The site on this Peptidase M60 domain-containing protein from Sphingobacteriaceae poses a mixed chemical problem. Its helices present aromatic and methionine side chains among charged and polar ones, so a binder has to cover greasy surface while leaving the polar groups either paired or exposed to water.

Target sequence: MTANNSWPKLTTYFQKNIADRNFNLGDNDLKMIMFHQLWLGFGDDFYIKLSKTTRENRPAVSTDAEKMRYFMLSACQIAQKDLSDFFRKWGFKVDESVYTAIADLNLPAPMQDLTTLRD

Starting nanobody (VHH): QLQLVESGGGLVQAGGSMRLSCAASGSVSNYQYGWHRQAPGKQRELVAAIFLKRKEYDDSVKGRFTISRDNTKNTVYLQMNSLKVEDTAVYYCARLEIFVGESDYWGQGTQVTVSS

Predicted starting complex, target first:
Amino acid sequence: MTANNSWPKLTTYFQKNIADRNFNLGDNDLKMIMFHQLWLGFGDDFYIKLSKTTRENRPAVSTDAEKMRYFMLSACQIAQKDLSDFFRKWGFKVDESVYTAIADLNLPAPMQDLTTLRD
Amino acid sequence: QLQLVESGGGLVQAGGSMRLSCAASGSVSNYQYGWHRQAPGKQRELVAAIFLKRKEYDDSVKGRFTISRDNTKNTVYLQMNSLKVEDTAVYYCARLEIFVGESDYWGQGTQVTVSS
Repeated sequence: MTANNSWPKLTTYFQKNIADRNFNLGDNDLKMIMFHQLWLGFGDDFYIKLSKTTRENRPAVSTDAEKMRYFMLSACQIAQKDLSDFFRKWGFKVDESVYTAIADLNLPAPMQDLTTLRD
Repeated sequence: QLQLVESGGGLVQAGGSMRLSCAASGSVSNYQYGWHRQAPGKQRELVAAIFLKRKEYDDSVKGRFTISRDNTKNTVYLQMNSLKVEDTAVYYCARLEIFVGESDYWGQGTQVTVSS
């Protein structure tokens, strides 16, 4: 599968110190690995739920920063988990207020480090 | 610019089957694609999505619809079985915007009408 050829990109990326990672500048293949890990961790309807949430809430997001904030909060709510550590390890470059907003959801951390998930 | 062209819609009896095709002008292999539908008076809804080796389905179509793709033909498919009158809608192929679960590239749609 073409996805299996992308796992070496993840290995190379995660060899960087966290401070040197920048998810925002990652290529599409790398970004898709992040989303794939959420699927491995949380199951088969993650994107269907995201699409339903977006349609129902009609968020007024237009910039990449607004979209990333929306995604990060929505992902935590869909998963019912605090994904802050996952996003920090992936090098999401967002305003720290996003992480404060995630903390305010009062959700538990995932049972496992999702950044280690492979298939 | 990515172009998406749906085909395969039409009239079908309840209980029947139909296959929709979405021909893309570029690669489909490392992008998320979805089939959406919009019934009269309803919001457009994502009913199936595919990326990498994952497929996701709305509960209303689970077990009846199958999304797939042929990377060599740059085509995404929706196989619809055991069709019901409530499946009547315009069906749209779309490339999904990964952060919001909505799309920035749409086809023009193909009508599916399920008669009793």

Every structure and binding outcome here comes from computational prediction, with nothing measured. Each design is made from the best one so far, called the parent, and compared with it. Numbering runs sequentially along each chain and follows no antibody scheme.

## Design 1: V100W/G101S

Mutating two CDR3 neighbours, V100W/G101S, gives a large predicted loss. In the parent, V100 rests against target K67 and Y70, and the backbones of V100 and G101 hydrogen-bond to target T54 and S51, respectively. The variant cannot be placed reliably. Tryptophan may be too bulky here, but its effect cannot be separated from the serine's.

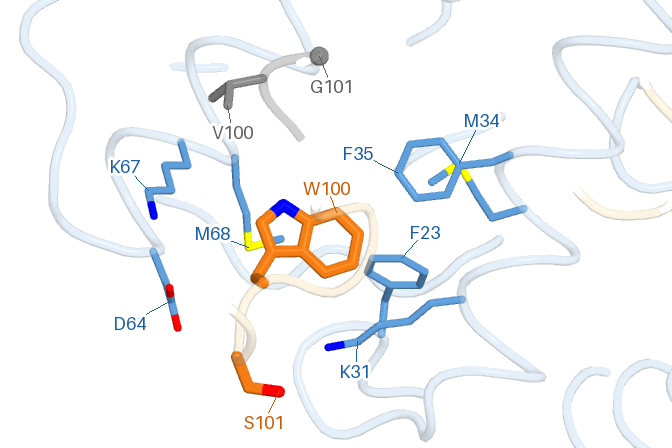
V100W/G101S laid onto the parent's pose near target F23, F35, K67 and M68, with old side chains gray, new ones orange and target residues blue. In every panel, a dashed line is a polar contact in that particular model; the text counts only contacts that most of the models share.

## Design 2: F99G

F99G, also in CDR3, is predicted to bind worse. The parent's phenyl ring sits among target F23, F35, K67, M68 and F71, a largely hydrophobic pocket. With glycine, no dependable binding geometry emerges. The likely cost is an empty pocket, perhaps together with a floppier loop, and F99 stays.

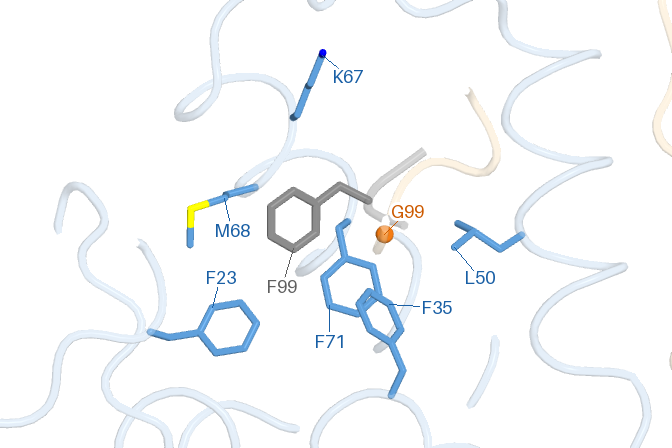
F99G beside target F23, F35, M68 and F71.

## Design 3: R54N

The CDR2 mutant R54N is expected to be a much weaker binder. Arginine lies against target W39 and forms a salt bridge with target D44. Asparagine is shorter and neutral, so it could give up both interactions, but the modelled complex is too uncertain to show the cause.

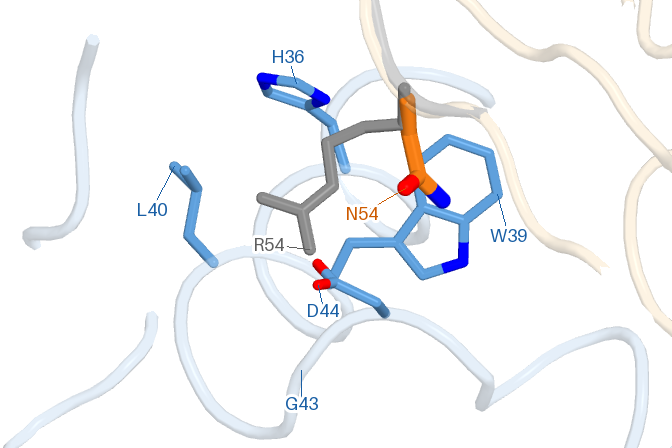
R54N laid onto the parent's pose, near target H36, W39 and D44.

## Design 4: D58I/V100F

Combining D58I in CDR2 with V100F in CDR3 makes predicted binding far worse. Isoleucine cannot keep the salt bridge from D58 to target K52, and phenylalanine needs more room than valine beside target K67 and Y70. Either could be responsible, and there is no trustworthy pose to help decide. The starting nanobody remains the parent.

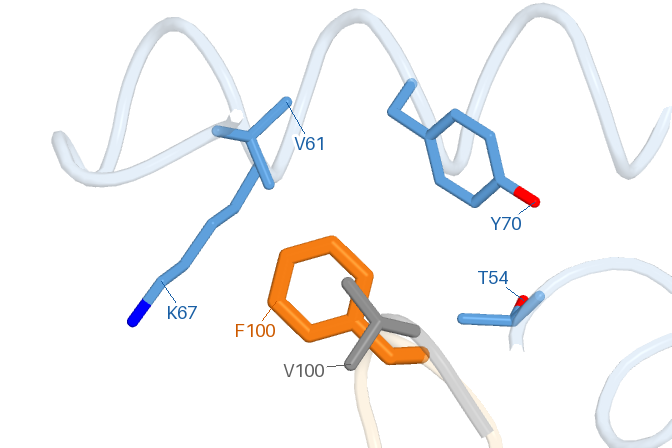
V100F with target T54, V61, K67 and Y70.

## Design 5: E102L

E102L in CDR3 leaves predicted binding about where it was. Leucine touches target T54 just as glutamate does, which suggests that this contact does not need a charge. Elsewhere, binder E97 gains contact with target K67, while framework L46 loses target I48 and S51. The mutation is not kept.

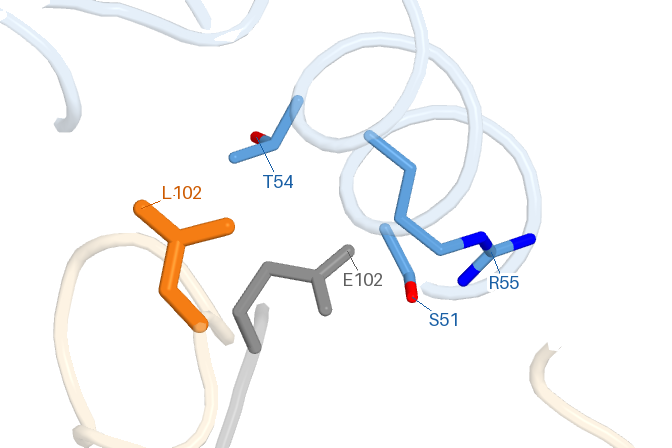
E102L next to target S51, T54 and R55.

## Design 6: F51L

With F51L in CDR2, the nanobody is predicted to bind better. Phenylalanine contacts target M32, W39 and Y47, whereas leucine keeps only M32, so the contacts alone do not explain the gain. One possibility is that a smaller, more adaptable hydrophobe fits more easily beside the target's rings. This design becomes the parent.

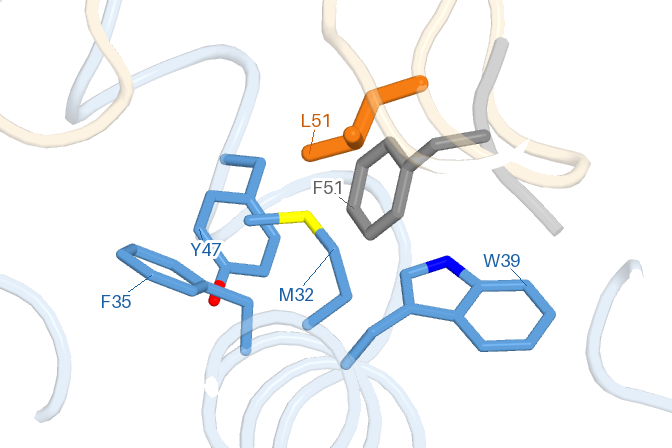
F51L among target M32, F35, W39 and Y47.

## Design 7: Q32I/Y57H

Q32I in CDR1 and Y57H in CDR2 together bring a predicted gain. Neither original residue holds a steady target contact in this parent. The new I32 settles against target M32 and Y47, while H57 only grazes target D44 and I48. Binder L52 also picks up target A3. Isoleucine suits its nonpolar neighbours, but neither mutation is tested alone, so the credit is shared and both carry forward.

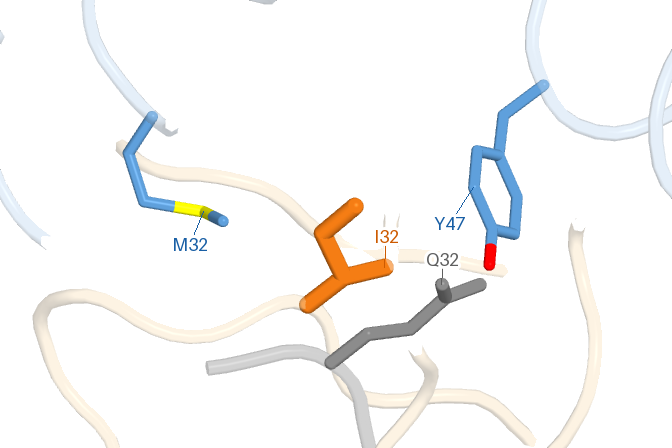
Q32I with target M32 and Y47.

## Design 8: V100I

Adding one carbon in CDR3 through V100I makes no appreciable predicted difference. Isoleucine retains the backbone hydrogen bond to target T54 and the packing against target K67 and Y70, but loses valine's packing against target T54 and V61. Binder R54 gains a salt bridge to target D119. A slightly larger branched residue seems tolerated without benefit, and valine stays.

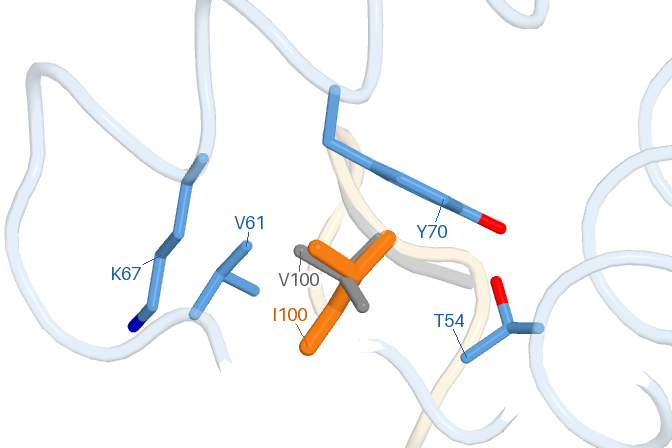
V100I beside target T54, V61, K67 and Y70.

## Design 9: R54Y/G101Y

The double mutant R54Y/G101Y is expected to bind about as well as the parent. Y54 keeps arginine's contacts with target H36 and W39 and adds target Y47. Y101 packs against and hydrogen-bonds to target S51, which glycine engages through its backbone. The binder also shifts, with framework Q43 trading target R55 for target R58. The rings appear to be accommodated by rearrangement, and neither is retained.

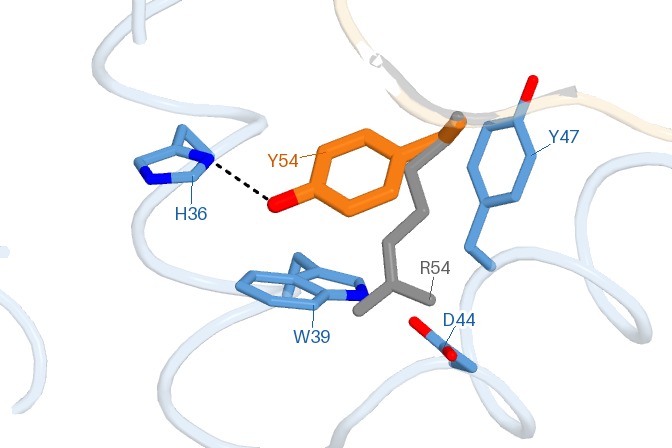
R54Y near target H36, W39, D44 and Y47, with the parent laid onto the new pose.

## Design 10: E56S

E56S in CDR2 is expected to be a stronger binder. Glutamate hydrogen-bonds to target W39 and the backbone of target F46, Y47 and I48, but it also lies against the acidic target residues D44 and D45. Serine instead bonds to the D44 backbone and touches D44 and I48. Shedding bulk and negative charge plausibly outweighs the lost bonds. Binder K53 also gains a bond to the backbone of target D119, while G101 loses its bond to target S51. E56S joins the parent.

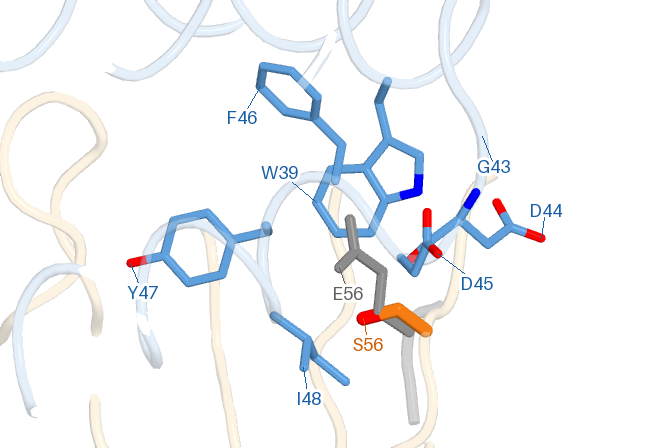
E56S with target W39, D44, D45, Y47 and I48.

## Design 11: G101T

Predicted binding is essentially unchanged by G101T in CDR3. Threonine makes real contact with target Y47, L50 and S51, which glycine only brushes. However, binder S56 loses packing against target D44 and I48, as does V100 against target T54. These changes may cancel out, and glycine stays.

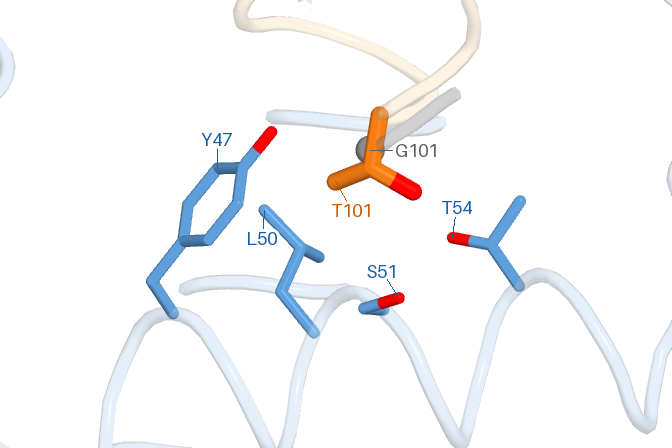
G101T alongside target Y47, L50, S51 and T54.

## Design 12: S56K

S56K causes a large predicted loss. Lysine touches target D44, D45 and I48, but gives up serine's hydrogen bond to the D44 backbone. A positive charge looks attractive beside two aspartates, yet no salt bridge appears, and the long chain may simply fit poorly. The parent keeps serine.

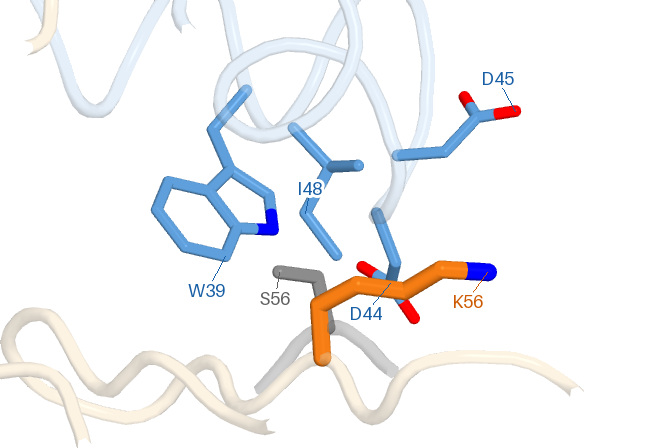
S56K near target W39, D44, D45 and I48.

## Design 13: R54V

The R54V design is predicted to bind worse and is set aside. In this parent, arginine spans target H36, W39 and L40 and pairs with target D44. Valine reaches only H36 and W39, and binder K53 loses its bond to the backbone of target D119. Those losses may contribute, although R54Y/G101Y holds level with no salt bridge from this position.

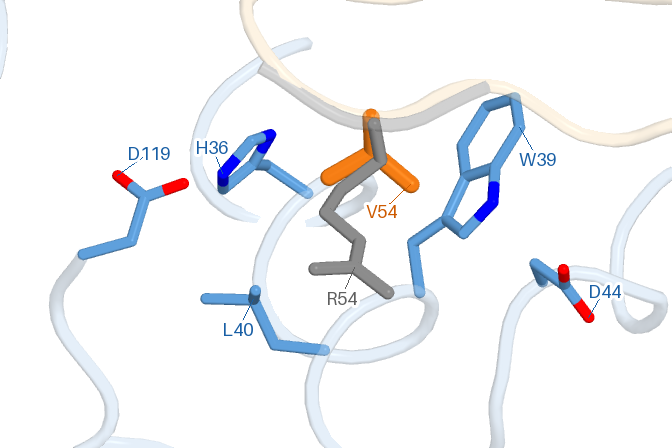
R54V with target H36, W39, L40, D44 and D119.

## Design 14: S56R

S56R is expected to make a much weaker binder. Arginine forms a salt bridge with target D45 and contacts target W39, D44 and I48, and binder G101 regains its bond to target S51. Serine's bond to the D44 backbone disappears, though. Since glutamate, lysine and arginine all trail serine, small size and that bond probably matter more than charge pairing. Serine again stays.

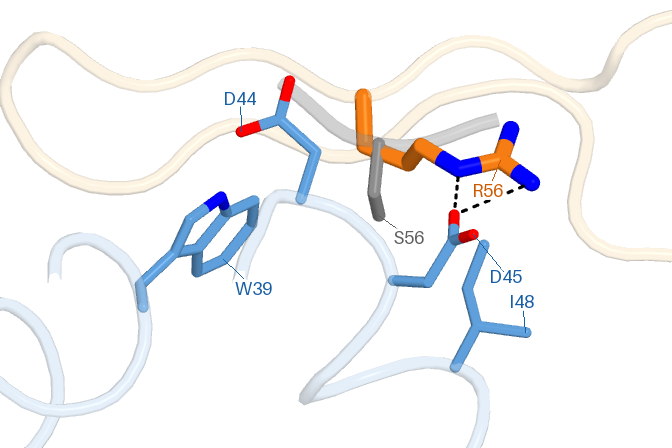
S56R among target W39, D44, D45 and I48.

## Design 15: I98A

Trimming a CDR3 side chain with I98A yields a predicted gain. Isoleucine contacts target K31, M32 and F35. Alanine keeps only F35, but its backbone now hydrogen-bonds to target Y47. On either side, binder E97 gains a salt bridge to target K67 and F99 gains contact with target F35. The smaller residue may let the loop seat better, even though binder L46 and L96 lose contact with target Y47. I98A is carried forward.

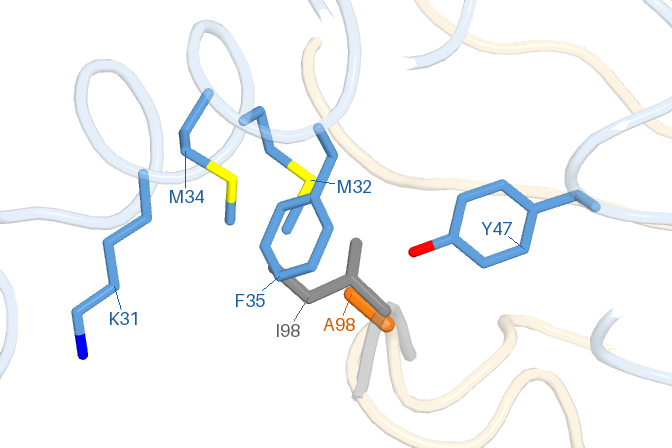
I98A beside target K31, M32, F35 and Y47.

## Design 16: R54A/K55T

R54A/K55T in CDR2 is predicted to bind about the same as the parent. Alanine keeps only target W39, losing H36, L40 and the D44 salt bridge, while position 55 barely reaches the target with either residue. Binder I32 gains contact with target W39, and the L51 backbone bonds to target H36, which may compensate. Arginine thus seems replaceable in some settings, but the pair is not adopted.

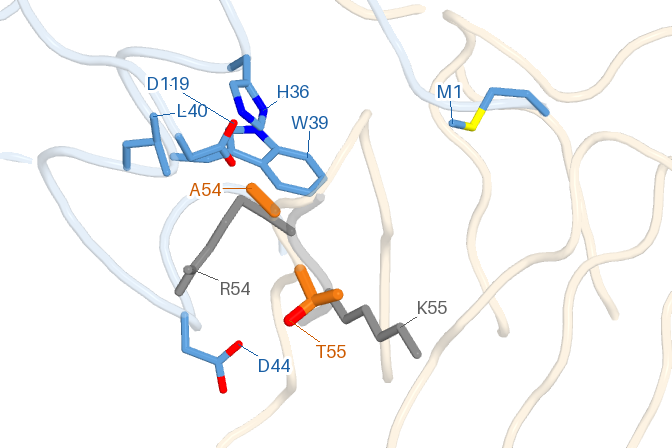
R54A/K55T near target H36, W39, L40 and D44.

## What the predictions favor

The best design overall is design 15, which carries Q32I/F51L/E56S/Y57H/I98A. It has a confidently modelled interface and is expected to be a much stronger binder than the start.

Final sequence: QLQLVESGGGLVQAGGSMRLSCAASGSVSNYIYGWHRQAPGKQRELVAAILLKRKSHDDSVKGRFTISRDNTKNTVYLQMNSLKVEDTAVYYCARLEAFVGESDYWGQGTQVTVSS

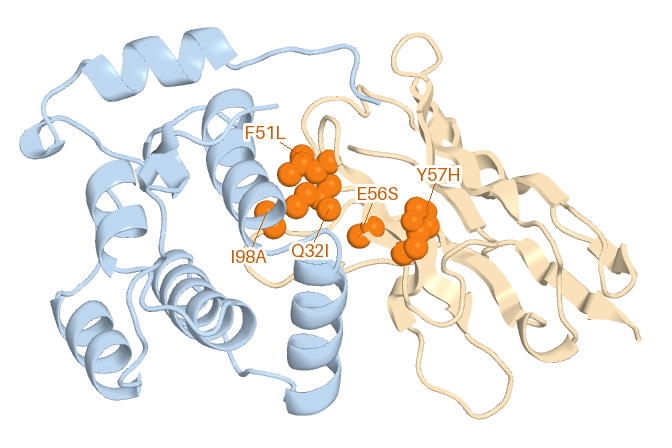
The final complex, with the target pale blue, the binder pale orange and the side chains that differ from the start as orange spheres.

In CDR3, the predictions favor an aromatic anchor with modest neighbours. F99 fills the pocket around target F23, F35, M68 and F71, while A98, V100 and G101 offer backbone hydrogen bonds to target Y47, T54 and S51. E97 adds a salt bridge to target K67. Avoid stripping the ring from position 99, and be wary of large aromatics at 100, although these are tested only alongside other mutations.

In CDR1 and CDR2, the favored arrangement places aliphatic side chains at 32 and 51 against target M32 and its aromatic neighbours, with a small hydrogen-bonding residue at 56. Arginine is a sound default at 54, where asparagine and valine give predicted losses, and tyrosine and alanine merely hold level in double mutants. Long charged residues at 56 are disfavored, even when their charge complements the target's.